Editing a minibinder against a winged helix-turn-helix protein

The target is a winged helix-turn-helix domain-containing protein from Nitrosomonadales, and the binder is an 84-residue miniprotein. All structures and binding effects described here are model predictions, not experimental findings.

Target sequence: MDNKNGNAPLAGKGEGKKTRSNFNSFEAQRQRLMDWFRTHGMIDTITARRDLDIMMPAARVHELRHRHGHQIDLVWVQQPTDCGRLHRVGQYVFHPEA

Starting design: MSELAKRIKAKFSPKGLEKYEKQLEENSKNAPEPDRELVEVQEAILKLIKGEITDEEYLKLAKKYYPEIADDPEALVEPPDDED

Structure prediction before any mutation:
Amino acid sequence: MDNKNGNAPLAGKGEGKKTRSNFNSFEAQRQRLMDWFRTHGMIDTITARRDLDIMMPAARVHELRHRHGHQIDLVWVQQPTDCGRLHRVGQYVFHPEA
Amino acid sequence: MSELAKRIKAKFSPKGLEKYEKQLEENSKNAPEPDRELVEVQEAILKLIKGEITDEEYLKLAKKYYPEIADDPEALVEPPDDED
């Protein structure tokens, strides 16, 4: 009787990778950003920081552009606040690949 | 000032630059471990704008975390929103 599949079982590994948070890892931030892009098509930097908990959207977008091949443009828009004053806000625009 | 520094500085209004400095100060005090790399980049961007480091010094630091920056040197620059 031999039912070996060739995989040696490994003892559980107590990995020593410490000091890094997984609840807001860069990978998690990129995933939330892509989900937003696929749903909304664009995101302003205020929304990315406030609602997606991304400290530096530029860094995440840079990773998405150059490590994941996504096409994302930065444009500047003016948006009125509730009091009517204009804010100049950066906006990332996602272009789905065909 | 270098051409790269001029292009980067041009992305900031005076109020935007002031707000960027304030954001950097807060990030320096409070950033969790994964984001400390970004604080270093933000500091380098500010130093580049002020003429305190060269393009080469900035790119060397940015490449430490983002090797792809060589193809897109302005990619990590994100001025804060501001009223104008």

At the start, binder N27 in helix 2 and P34, D35, L38 and Q42 in helix 3 cover a hydrophobic patch formed by target F26, M55 and M56. Binder Y66 lies along the target helix bearing A59, H62, E63 and R67. Further along the binder's long tail, E78 forms a salt bridge with target R49, and E83 another with target R85. Each trial is compared with the baseline, the best design so far.

1. The edit is D to N at position 35, in helix 3. Versus the baseline, this variant is probably the weaker binder. Binder D35 rests against target M55, whereas the variant cannot be placed on the target with confidence. Asparagine keeps the size but removes the charge, so charge may matter, although a contact with methionine does not explain why.

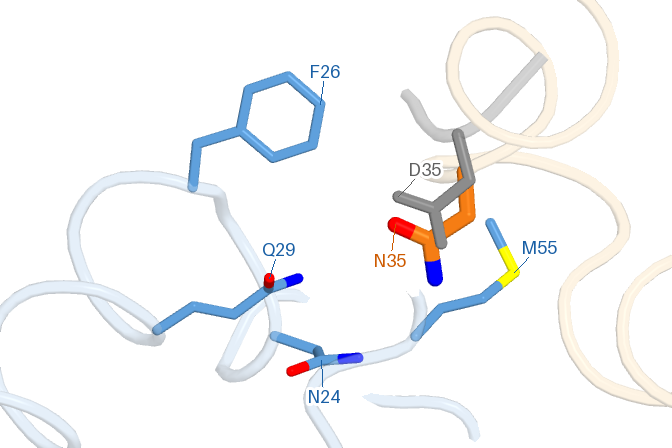
D to N at binder position 35, with the old side chain in gray, the new one in orange, and target N24, F26, Q29 and M55 in blue. In every panel, a dashed line is a polar contact in that particular model; the discussion ignores those that don't recur across predictions.

2. Taken on its own, E to T at position 83, near the tail's end, is predicted to be binding-neutral. Threonine still touches target H87 but gives up the salt bridge to target R85. An ion pair at a chain end may be too exposed to contribute much. The baseline stays.

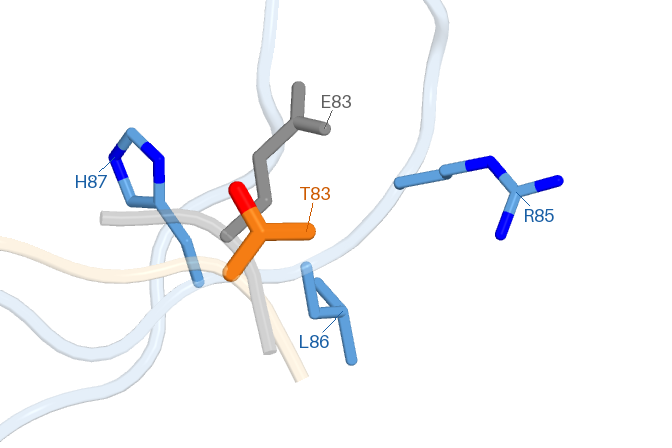
E to T at position 83, beside target R85, L86 and H87.

3. For the binder carrying P to K at position 32, the modelled association is favored over the baseline. Neither residue in this loop touches the target steadily, and elsewhere binder L38 leaves target M55 and binder E83 leaves target H87. The contacts do not explain the gain, though removing proline may let the loop settle differently. K32 is carried forward.

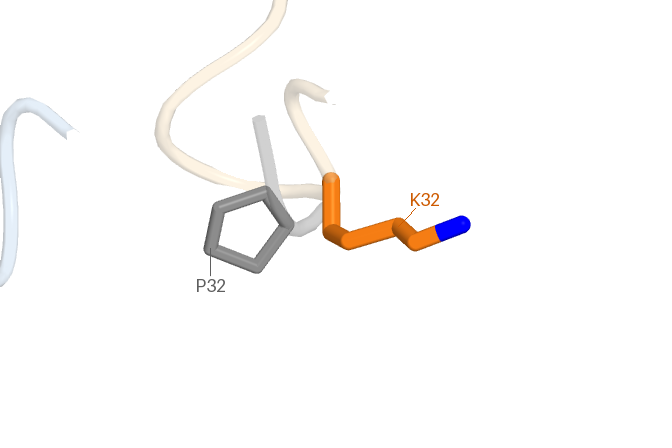
P to K at position 32, with the old binder laid onto the new pose and no target residue close enough to draw.

4. I'd call V to W at position 77, in the tail, a predicted loser for binding, by a large margin. Both residues contact target M56. Binder P34 and D35 gain contacts with target R67, while binder Y65 loses its backbone hydrogen bond to that arginine. The bulky ring may disturb the fit beyond its own site.

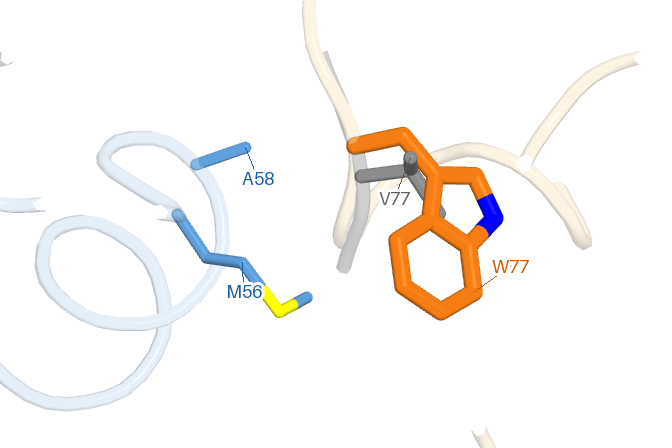
V to W at position 77, near target M56 and A58.

5. D to S at position 35 may render the binder far less potent at binding the target, the prediction suggests. In the current baseline, binder D35 forms a salt bridge with target R30 and a hydrogen bond to the backbone of target E27. Short, neutral serine cannot supply that ion pair, and no reliable pose emerges.

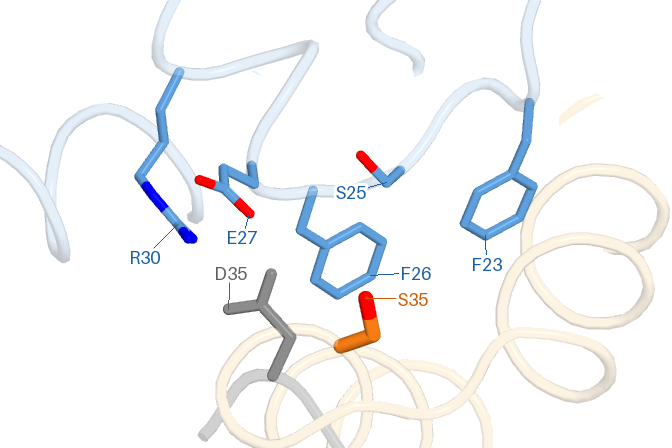
D to S at position 35, overlaid on the earlier pose near target F26, E27 and R30.

6. Introduced together, N to H at position 30 and V to T at position 39 are a large predicted setback. In the baseline, the binder's loop residue N30 touches target F23, and V39 in helix 3 touches target F26. The variant's placement is uncertain. Threonine's hydroxyl may suit an aromatic neighbor poorly, but either edit could be responsible.

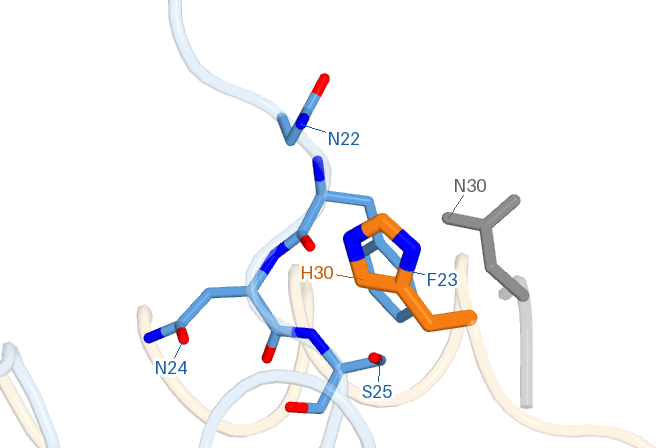
N to H at position 30, overlaid on the earlier pose near target N22, F23, N24 and S25.

7. The edits are N to S at position 27 and E to D at position 78. Versus the baseline, this variant is probably the stronger binder. In helix 2, serine keeps contact with target F26 and the backbone of N24, leaves F23, and adds a hydrogen bond to target Q29. In the tail, aspartate trades the salt bridge with target R49 for a backbone hydrogen bond, and bonds to target Y92 and the backbone of A58. Binder Q23 and E26 also gain hydrogen bonds. Shorter side chains may allow a closer fit, though the credit cannot be divided. Both edits are carried forward.

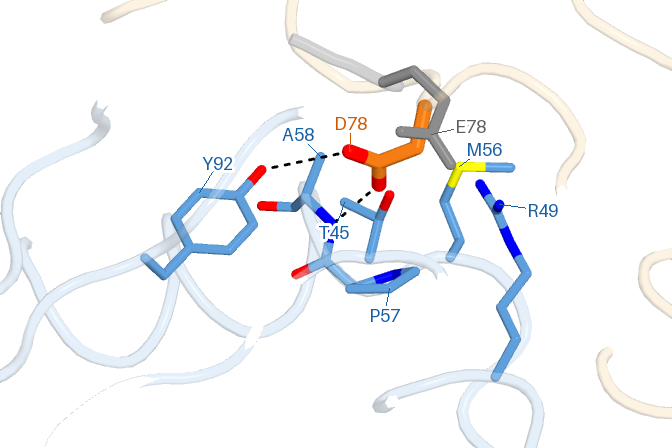
E to D at position 78, among target T45, R49, P57, A58 and Y92.

8. As a pair, S to I at position 27 and Q to E at position 42 appear to disfavor binding in the model. Isoleucine touches target N24 and F26 but cannot make serine's side-chain hydrogen bonds, and binder Q23 loses its bonds to the target backbone. New salt bridges, from binder E42 to target R60 and binder K19 to target D53, seem not to make up for this.

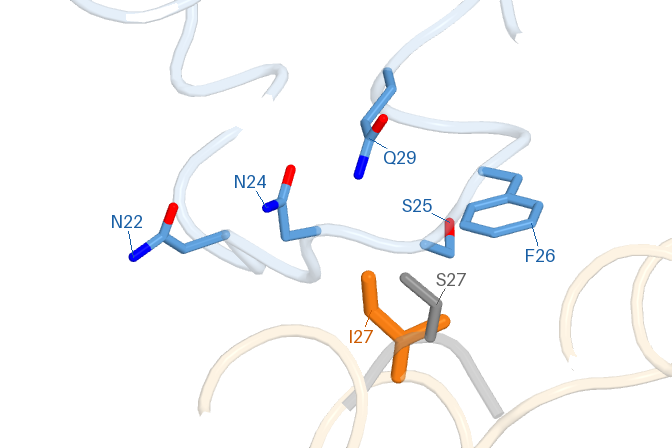
S to I at position 27, near target N24, F26 and Q29.

9. With L to V at position 24 and E to T at position 68, the computed association is strongly disfavored relative to the baseline. In helix 2, valine loses leucine's contact with target F26. In the tail, threonine keeps a hydrogen bond to target H62 but loses H66. Binder Q23 and E26 also shed contacts. Either shortened side chain may lack the necessary reach.

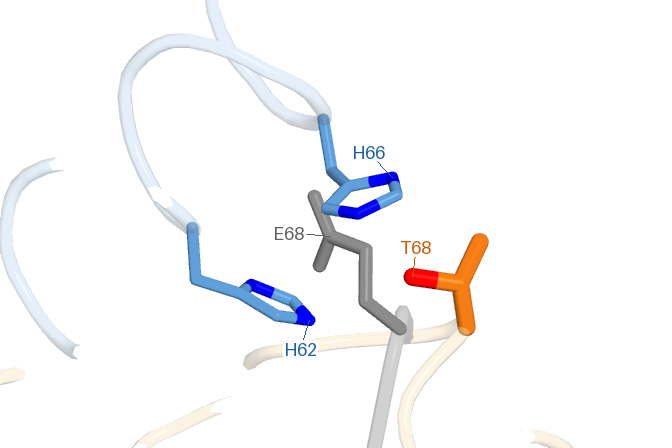
E to T at position 68, with the old binder laid onto the new pose beside target H62 and H66.

10. I'd call K to R at position 19 with A to G at position 75 neutral for predicted binding. Arginine in helix 2 lies against target M55 as lysine does, and glycine in the tail keeps the backbone hydrogen bond to target H62. Preserving both contacts may explain the tie, although binder L76 leaves target A59. Neither edit is kept.

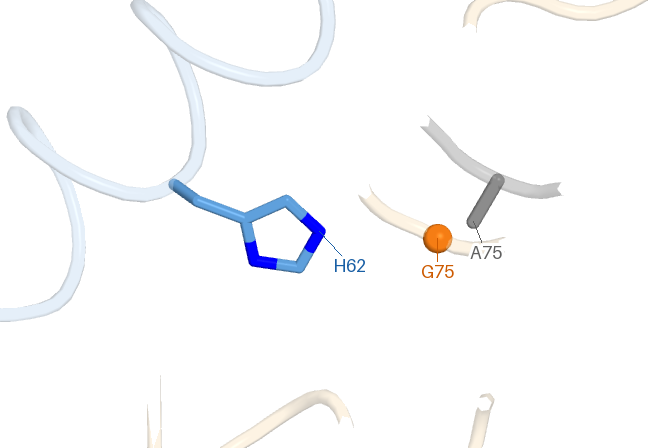
A to G at position 75, beside target H62.

11. L to W at position 38 with Q to M at position 42, both in helix 3, may render the binder less potent in the model. Tryptophan meets the same target residues as leucine: F26, E63 and R67. Methionine keeps target F26 and adds A59. The contacts offer no clear cause, but extra hydrophobic bulk brings no predicted benefit here.

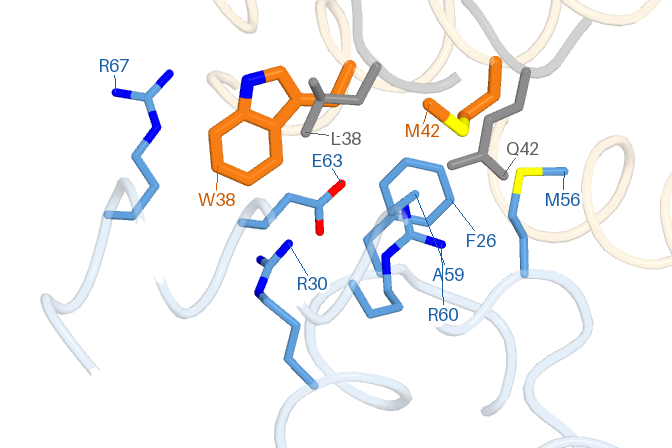
L to W at position 38 and Q to M at position 42, near target F26, A59, E63 and R67.

12. Introduced into this binder, D to N at position 35 plus P to L at position 67 is a large setback for computed binding. The model finds no dependable pose. The binder's loop residue P67 has no steady target contact in the baseline, while D35 pairs with target R30. Trials 1 and 5 make the lost charge the likelier cause, though leucine may contribute.

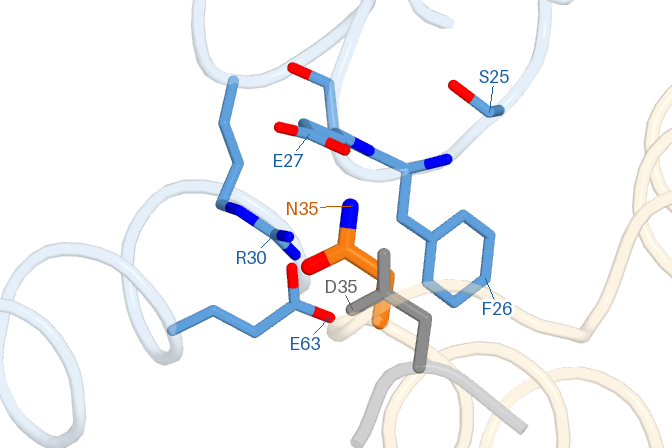
D to N at position 35, overlaid on the earlier pose near target F26, E27 and R30.

13. The edits are P to E at position 34 and Q to R at position 42, in helix 3. This variant is probably a far weaker binder than the baseline. The pose shifts: binder residue 34 goes from grazing target R67 to grazing the stretch from S21 to F26. Binder R42 leaves target F26 for M56 and sits near target R49, where like charges may repel. Binder F12, K19 and Y20 lose contacts with the target methionines.

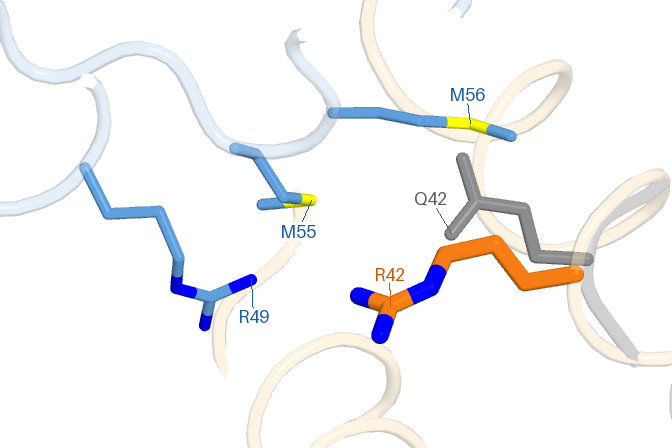
Q to R at position 42, with the old binder laid onto the new pose near target R49, M55 and M56.

14. Taken on its own, Q to F at position 23, in helix 2, appears to disfavor modelled binding strongly. Glutamine hydrogen-bonds to target N24 and the backbones of D53 and M55, whereas phenylalanine only leans on M55. Binder L24 and E26 lose contacts too, suggesting that the amide anchors this part of the helix.

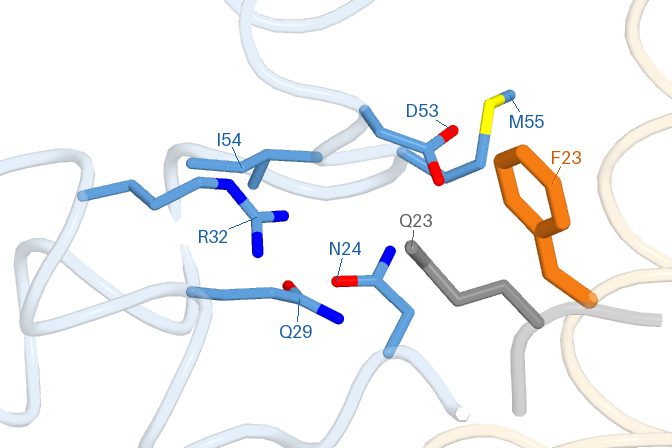
Q to F at position 23, near target N24, D53 and M55.

15. For the binder carrying D to Y at position 35, the predicted association is heavily disfavored. Tyrosine removes the charge that pairs with target R30, and the complex cannot be modelled with confidence. Small, similar-sized and large neutral replacements have all lost, pointing to charge more than size.

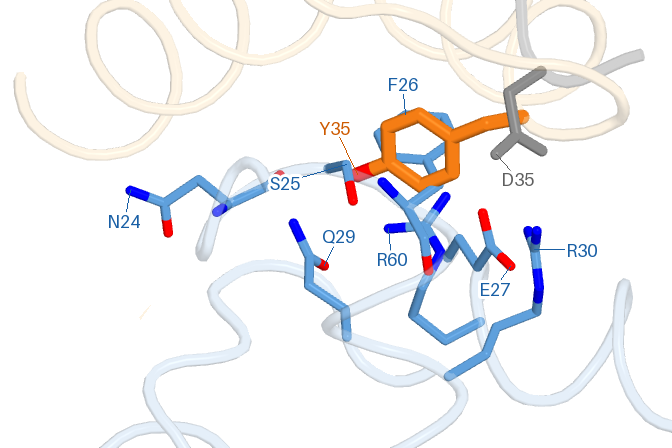
D to Y at position 35, overlaid on the earlier pose near target F26, E27 and R30.

16. I'd call K to V at position 19, in helix 2, a predicted loser for binding. Valine still touches target M55, but binder E26 stops packing against target N24. Since arginine was tolerated in trial 10, a long or positive side chain may suit this site.

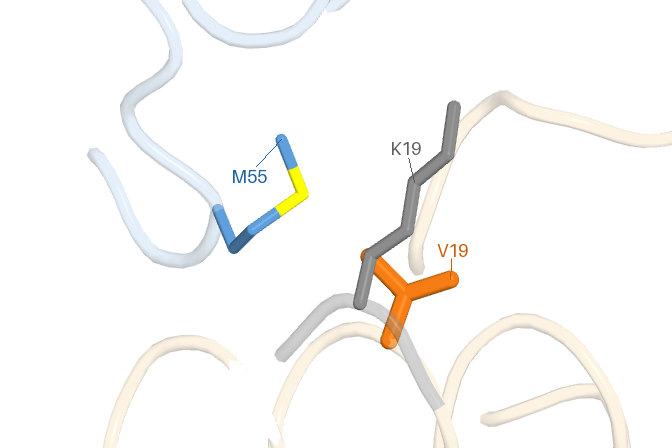
K to V at position 19, beside target M55.

17. P to F at position 80, in the tail, may render the binder more potent, according to the prediction. Proline only brushes target R49, while phenylalanine packs against both R49 and M56. An aromatic ring suits arginine and methionine neighbors, and this plausibly outweighs the lost hydrogen bond from binder E68 to target H66. F80 is carried forward.

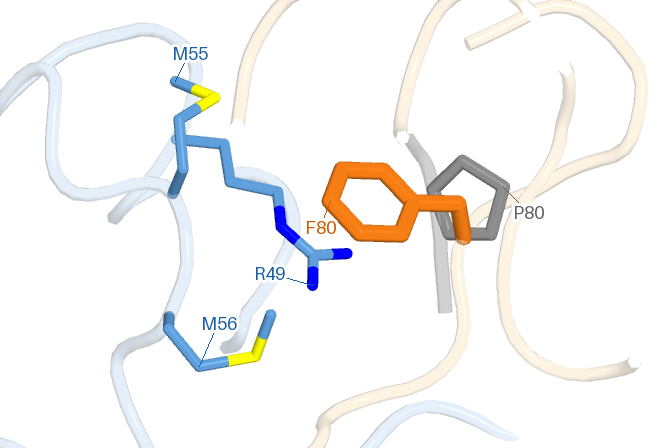
P to F at position 80, near target R49, M55 and M56.

The best design carries N to S at position 27, P to K at position 32, E to D at position 78 and P to F at position 80. It is predicted to bind far better than the start, with a confidently modelled interface.

Final design: MSELAKRIKAKFSPKGLEKYEKQLEESSKNAKEPDRELVEVQEAILKLIKGEITDEEYLKLAKKYYPEIADDPEALVDPFDDED

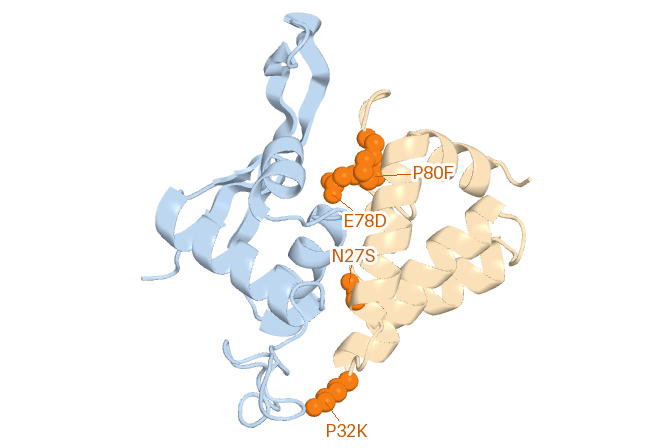
The final complex, with the target in pale blue, the binder in pale orange, and side chains that differ from the start as orange spheres.

For this target, the predictions favor an aspartate at binder position 35, facing target R30, and a glutamine at binder position 23, bonding to target N24 and the nearby loop backbone. The best design surrounds target F26 with binder L24, S27, L38, V39 and Q42, and covers target M55 and M56 with binder F12, K19, Y20, V77 and F80. Binder Y66, E68 and L76 hold the helix around target H62. An aromatic ring at binder position 80 and lysine at 32 each help alone, while the short, polar S27 and D78 are supported only as a pair.

The predictions argue against neutralizing binder position 35, or putting phenylalanine at 23, tryptophan at 77 or valine at 19. Paired edits also suggest caution about shortening binder positions 24 and 68, enlarging 38, or placing positive charge at 42.